The binder covers a face of a DUF1488 family protein from Caballeronia where a β-strand runs beside a helix. The strand offers backbone groups for hydrogen bonding, and the helix carries a mix of nonpolar, polar and charged side chains. The binder is a 123-residue nanobody (VHH).

Target sequence, possibly one domain of the full protein: MSADQRGVTFVLASKYGSVECTILRATLEACFWLPPNADDAKTLKIFHDGADRIQAIALRKLLAHPAARLELTTADFLRG

Starting nanobody sequence: QVKLEESGGGSVQAGGSLRLSCAASGHIDSSYIMGWFRQVPGKEREGVARIRIGGILFWYADSVRDRFTISQDNAKNTVYLQMNSLKLEDTAIYYCTLSPRGRGPGGPDLEVWGQGTQVTVSS

Backbone model:
Amino acid sequence: MSADQRGVTFVLASKYGSVECTILRATLEACFWLPPNADDAKTLKIFHDGADRIQAIALRKLLAHPAARLELTTADFLRG
Amino acid sequence: QVKLEESGGGSVQAGGSLRLSCAASGHIDSSYIMGWFRQVPGKEREGVARIRIGGILFWYADSVRDRFTISQDNAKNTVYLQMNSLKLEDTAIYYCTLSPRGRGPGGPDLEVWGQGTQVTVSS
């Protein structure tokens, strides 16, 4: 699986530097309609289709809680 | 319709580097995602790297994340793939892709593909 079993890892480039982010598989399932046991191709399609929302939430979380690494959970998407 | 033209492929020894380029022949803007897929003959294609044009989110396959860097030159409608520390397993045909940004589940995967460029890594 090109996406690992935990989720999809991506890089967010900000004016404060690059941050490695992971959106958890459970988050994709709950918030982005990823089917259970979806293969890598489907998982990456769902991730890329939702990239604008994922980017916005990741940036908001990074600005509130600066870190070198960031995980995106379902809680991050429940606040909208 | 936008056409994509890849260049920069070739043969290299393991541990070496190559830089792929993909020039788009039409106007592109922040409504598009560009990136790279690769295919080993007899296997399904796999995504390598993707970027939203003008965006700050960069995606990489796990196997290449620490070795490959995707970048863009908006003035030239071109994206690049810098491939460092190449391994035998990186041998494949590399395709540049361009697609509209997704709107939700079931949106289109990809709309435009380049002709492909061969990357061969030898020991």
């Amino acid at each position: 699986m090109s996406a690992d079993q935990r989720g999809v890892t991506f890089v967010l480039a900000s004016k404060y530097g690059s941050v490695e982010c992971t959106i958890l598989r459970a988050t994709l399932e709950a918030c982005f309609w990823l089917p259970p046991n979806a293969d890598d191709a489907k998982t990456l399609k769902i991730f890329h289709d939702g990239a604008d929302r994922i980017q916005a939430i990741a940036l908001r979380k990074l600005l509130a809680h600066p870190a070198a690494r960031l995980e995106l959970t379902t809680a991050d998407f429940l606040r909208g | 319709q936008v056409k994509l033209e890849e260049s920069g492929g070739g043969s290299v020894q393991a541990g070496g580097s190559l830089r792929l380029s993909c020039a788009a022949s039409g106007h592109i803007d922040s409504s598009y995602i560009m990136g790279w897929f690769r295919q080993v003959p007899g296997k399904e294609r796999e995504g390598v790297a993707r970027i939203r044009i003008g965006g700050i989110l960069f995606w990489y396959a796990d196997s290449v994340r620490d070795r490959f860097t995707i970048s863009q030159d908006n003035a030239k409608n071109t994206v690049y793939l810098q491939m460092n520390s190449l391994k035998l397993e990186d041998t494949a045909i590399y395709y540049c892709t361009l697609s509209p940004r997704g709107r939700g589940p079931g949106g289109p995967d990809l709309e435009v593909w380049g002709q492909g460029t061969q990357v061969t890594v030898s020991s």

Residues are numbered sequentially along each chain, without an antibody numbering scheme. In the starting design, CDR2 lies against the target's strand around V11 and its helix around F47 and Q55, with further contacts from the framework and CDR3. Each round alters the best design so far, called the parent, and is compared with it. All structures and effects described here come from computation, and none has been measured in the laboratory.

## Round 1: L57Y

Replacing the binder's L57 with tyrosine lowers predicted affinity. In the parent, this CDR2 leucine rests against the target's F10, F47 and Q55, where strand and helix meet. The tyrosine variant cannot be placed reliably on the target, so its contacts are unknown. A rigid, flat ring may fit poorly in a space that suits a compact, branched side chain.

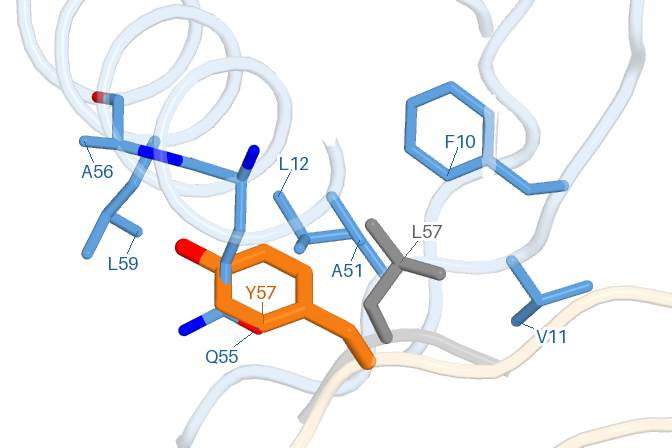
L57Y is overlaid on the parent's pose near target F10, L12 and Q55, with the old side chain gray, the new one orange and target residues blue. The close-ups each come from a single predicted structure, whose polar contacts are dashed; the text counts only contacts that most of the models share.

## Round 2: L57H

With L57H, the nanobody is expected to be a weaker binder. Its position on the target is again uncertain. Histidine is smaller than tyrosine but still planar, and it is more polar than leucine, so it is probably a poor substitute against the target's F10 and F47. The starting design remains the parent.

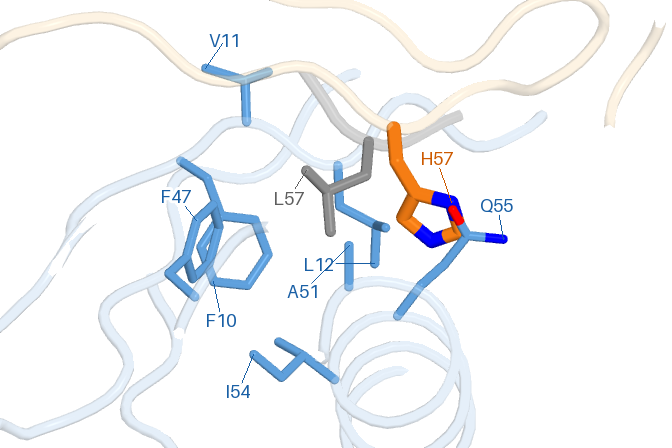
L57H is overlaid on the parent's pose among target F10, F47, I54 and Q55.

## Round 3: R52L

The predicted effect of R52L, in CDR2, is positive. The binder's arginine forms a salt bridge with target D52 and a hydrogen bond to target Q55. Leucine gives these up and instead lies against A51 and Q55 on the target helix. Exposed salt bridges often contribute little because water competes for both charges, so covering the helix with a nonpolar group may be worth more here. R52L is carried forward.

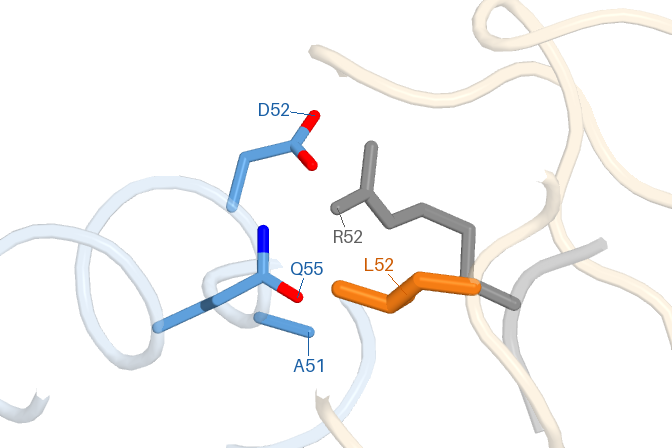
R52L is shown beside target A51, D52 and Q55.

## Round 4: I56V

Predicted affinity falls when the binder's I56 becomes valine. This CDR2 isoleucine touches the target's L12, A13, Q55 and L59, while its backbone hydrogen-bonds to the A13 backbone and to Q55. Valine, shorter by one carbon, keeps the hydrogen bonds and the packing with Q55 and L59 but loses that with L12 and A13. The binder's L57 now reaches target L12. Thinner coverage of the strand may account for the loss in this parent, which keeps I56.

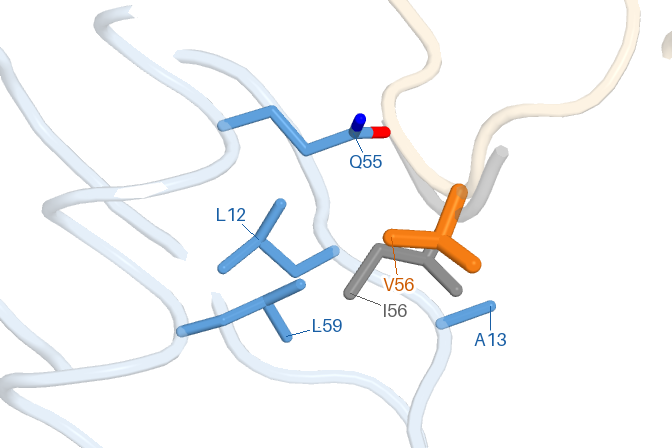
I56V is shown with target L12, A13, Q55 and L59.

## Round 5: G104L

G104L, in CDR3, is expected to hurt badly. The parent's glycine only grazes target D49, and the leucine variant yields no dependable model of the complex. Glycine allows backbone angles that other residues resist, so leucine may distort the loop or crowd a charged part of the target. The replacement is dropped.

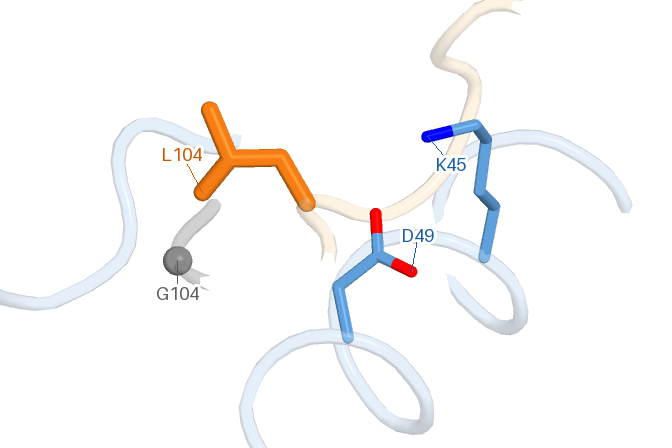
G104L is overlaid on the parent's pose near target K45 and D49.

## Round 6: L52E

Changing the binder's L52 to glutamate sends predicted affinity sharply down. Leucine covers target A51 and Q55, whereas the variant's placement is too uncertain to assign contacts. Glutamate would remove that nonpolar cover and bring a negative charge close to the target's D52. Repulsion would fit the order seen at this position, with leucine ahead of arginine and glutamate well behind leucine. L52 stays.

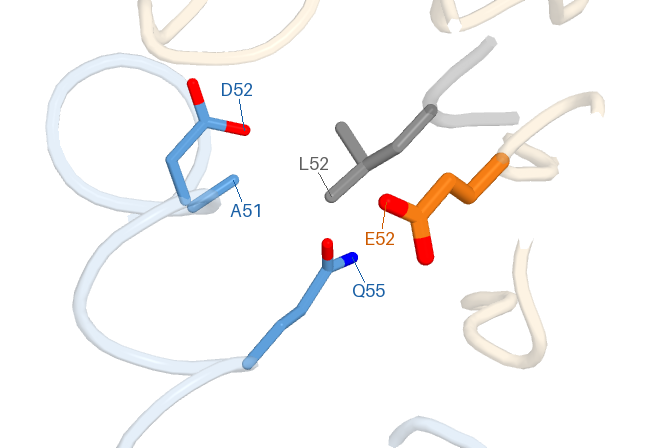
L52E is shown next to target A51, D52 and Q55.

## Round 7: I56V and P100R

Together, I56V and P100R have a strongly negative predicted effect. In the parent, I56 spans the target's strand and helix, from L12 and A13 to Q55 and L59, while P100 in CDR3 makes no consistent contact. The variant has no trustworthy binding geometry. Valine alone is already unfavorable in this parent, and removing a proline could alter CDR3, but P100R is not tested alone and the cause of the larger loss is unresolved. Neither replacement is kept.

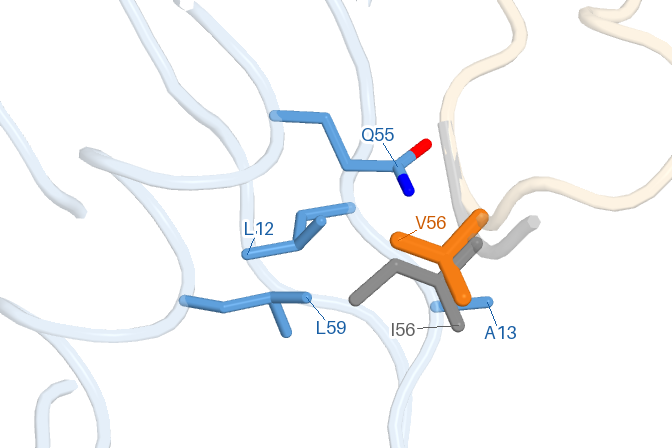
The I56V replacement of this pair is shown with target L12, A13, Q55 and L59.

## Round 8: F58M

Predicted affinity rises substantially with F58M. The parent's F58, in CDR2, hydrogen-bonds backbone to backbone with target V11 and leans on target A13. Methionine preserves both interactions and also lays its side chain against V11. Its flexible chain may follow the strand surface better than a rigid ring does, although so modest a change in contacts does not fully explain the size of the gain. The parent now carries R52L and F58M.

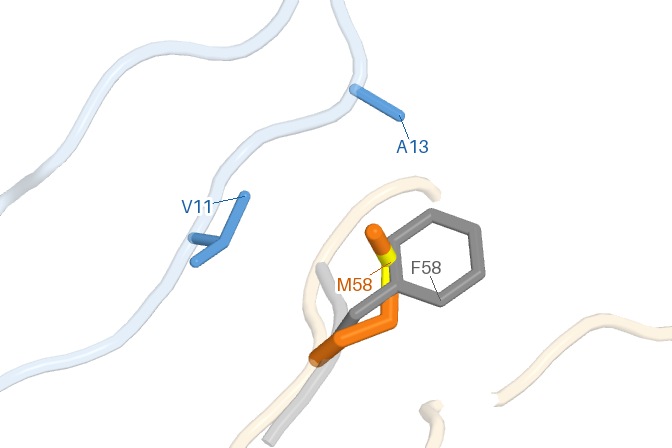
F58M is shown against target V11 and A13.

## Round 9: W59L

The W59L variant is expected to be a much weaker binder. The binder's W59, in CDR2, sits against L44, F47 and H48 of the target helix, and with leucine there the complex is no longer modelled with confidence. Leucine is also hydrophobic, but it probably cannot span a patch that the broad indole ring covers. W59 is retained.

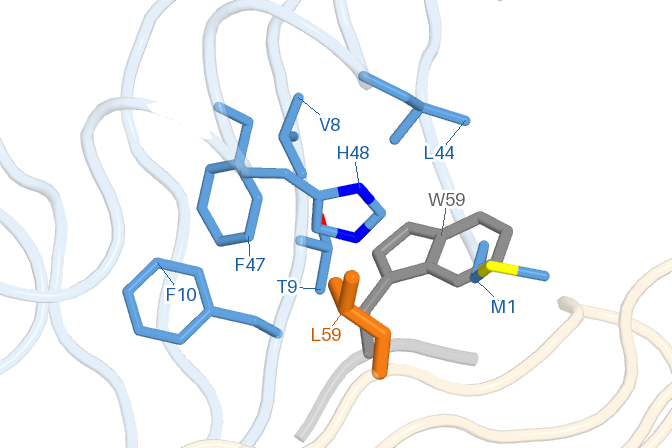
W59L is shown with target residues including F10, L44, F47 and H48.

## Round 10: I56V

In the parent that carries M58, I56V leaves predicted affinity about the same. Valine keeps the backbone hydrogen bonds and the packing with target Q55 and L59, and it trades contact with target L12 for contact with A13. Elsewhere, the binder's L57 picks up target L12 and its D62 meets target M1. These contacts may offset the shorter side chain, and the contrast with round 4 suggests that the cost of valine depends on its surroundings. With no gain, I56 stays.

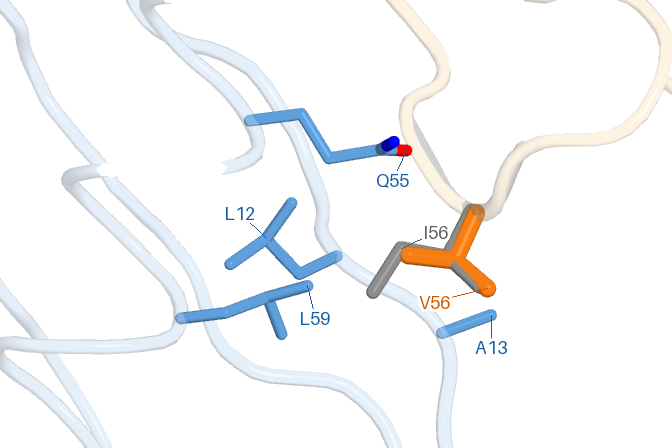
I56V, in the design containing M58, is shown with target L12, A13, Q55 and L59.

## Round 11: P105M

The predicted effect of P105M is neutral. This CDR3 proline only brushes target W33, and methionine finds no lasting partner on the target. A larger hydrophobic side chain presumably offers little when it has no surface to bury. The parent is unchanged.

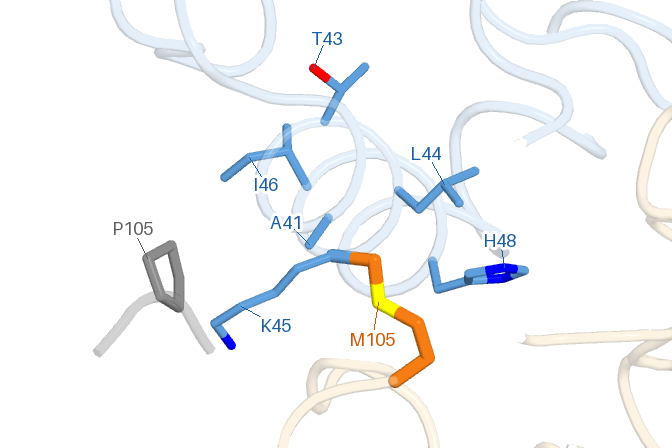
P105M is shown near target L44, K45 and H48, with the parent overlaid on the variant's pose.

## Round 12: L57W

Predicted affinity drops steeply with L57W. The binder's L57 nestles against target F10, F47 and Q55, and in this parent its backbone also hydrogen-bonds to Q55. No reliable arrangement emerges for the variant. Tryptophan is probably too bulky for the space between strand and helix, even though the neighboring binder position 59 favors it over leucine. L57 is kept.

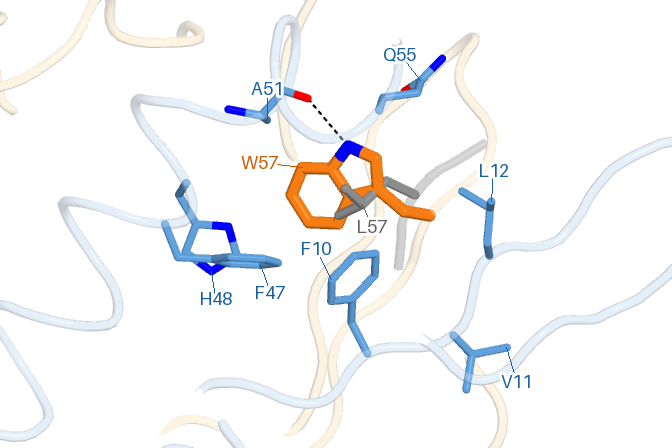
L57W is shown among target F10, L12, F47, A51 and Q55.

## Round 13: L57F

L57F is expected to weaken binding greatly. Leucine's contacts with target F10, F47 and Q55 give way to an ill-defined complex. Phenylalanine has no polar group, so polarity cannot be the whole reason that rings fare poorly at this position. Their shape is the likelier common problem, despite the aromatic target residues nearby. The parent stands.

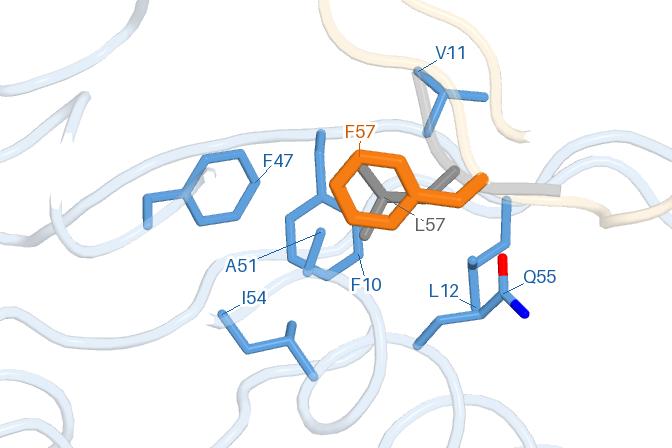
L57F is shown among target F10, L12, F47, I54 and Q55.

## Round 14: P105L

P105L makes essentially no difference to predicted affinity. The proline's faint contact with target W33 is exchanged for an equally faint one with target D49, and the binder's L57 gains contact with target L12. As with methionine, the position appears too peripheral for added hydrophobicity to matter. P105 remains.

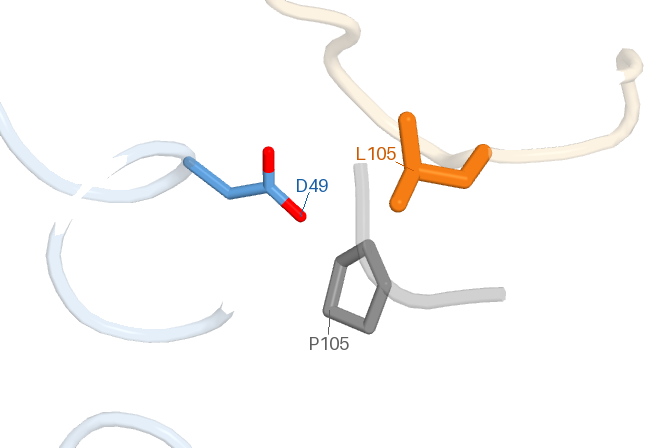
P105L is shown near target D49, with the parent overlaid on the variant's pose.

## Round 15: G55P

The predicted effect of G55P is large and negative. The binder's G55 makes only glancing contact with target Q55, and the proline variant has no well-defined place on the target. Proline restricts the backbone and lacks an amide hydrogen, so it may reshape the CDR2 turn that presents I56, L57 and M58. The glycine is kept.

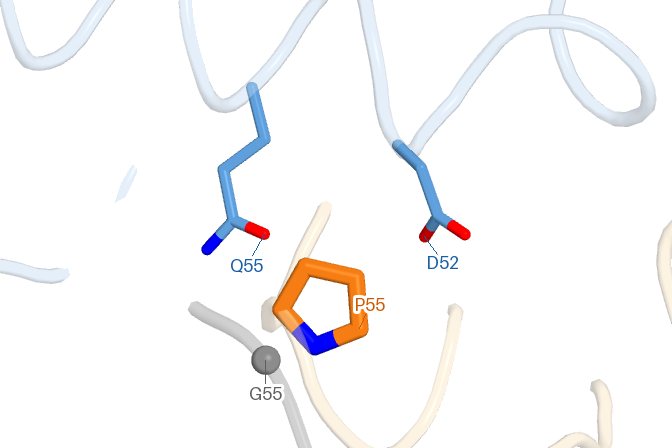
G55P is shown near target D52 and Q55.

## Round 16: L57M

L57M is expected to give a weaker binder. Methionine keeps leucine's contacts with target F10, F47 and Q55, including the backbone hydrogen bond, and extends to target L12 and A51. The binder's R65 also forms a salt bridge with target E20. These added contacts do not explain the loss. Leucine's branched shape may fill the site more snugly, or methionine may pay more for being held still. L57 stays in the parent.

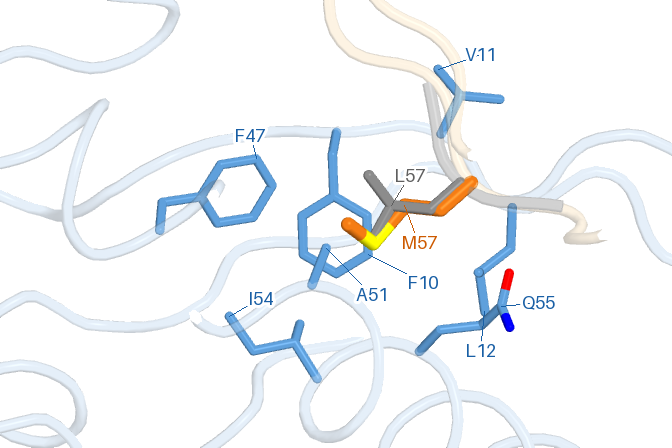
L57M is shown among target F10, L12, F47, A51 and Q55.

## Round 17: D29Y and P100R

Predicted affinity rises when D29Y in CDR1 is combined with P100R in CDR3. Neither position contacts the target consistently, before or after. The gains lie elsewhere: the binder's S31 hydrogen-bonds to target D52, its L57 reaches target L12, and its R65 pairs with target E20. The latter contacts also appear in the weaker-ranked L57M variant, so they are an incomplete explanation. The replacements may shift the loops, or their added net positive charge may suit the target's D49 and D52. Neither can be credited alone, and P100R is also part of the unfavorable pair in round 7. Both are carried forward.

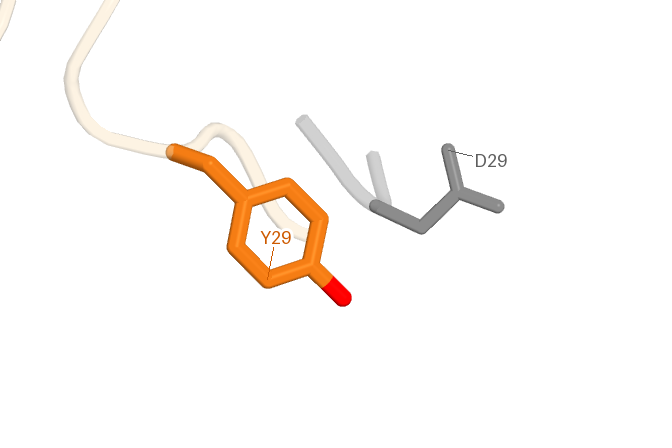
D29Y is shown with the parent overlaid on the variant's pose, with no target residue close enough to be drawn.

## The resulting design

The best design carries D29Y, R52L, F58M and P100R. It is expected to be a much stronger binder than the starting nanobody, and its interface is modelled with confidence.

Final nanobody sequence: QVKLEESGGGSVQAGGSLRLSCAASGHIYSSYIMGWFRQVPGKEREGVARILIGGILMWYADSVRDRFTISQDNAKNTVYLQMNSLKLEDTAIYYCTLSRRGRGPGGPDLEVWGQGTQVTVSS

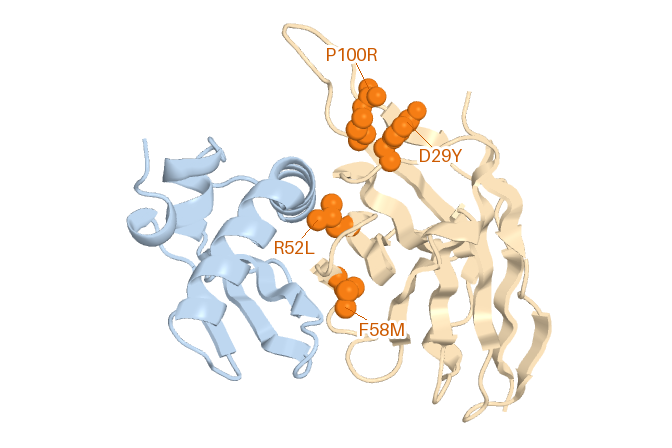
The final complex is shown with the target pale blue, the binder pale orange and the side chains that differ from the start as orange spheres.

## What the predictions favor

The predictions favor a largely nonpolar CDR2 that pairs its backbone with the target strand, through binder I56 to target A13 and binder M58 to target V11. Position 56 suits isoleucine, with valine at best equal. Position 57 favors leucine, seated among target F10, L12, F47, A51 and Q55, over methionine and every ring tried. Position 58 prefers flexible methionine to phenylalanine, while position 59 favors broad tryptophan over leucine against target L44, F47 and H48. At position 52, leucine lying on the helix outranks an arginine salt bridge.

Polar contacts line the rim, with binder S31 meeting target D52, binder D62 the target's N-terminus, binder R65 target E20, binder R101 target D49 and binder D109 target K45, though none of these binder positions is varied. Y29 and R100 are supported only as a pair.

The predictions argue against a ring at binder position 57, a negative charge at 52, leucine at 59, proline in place of G55 and leucine in place of G104. Added hydrophobic bulk at 105 brings no expected gain. On this surface, the fit of each side chain appears to matter more than its size or the length of its contact list.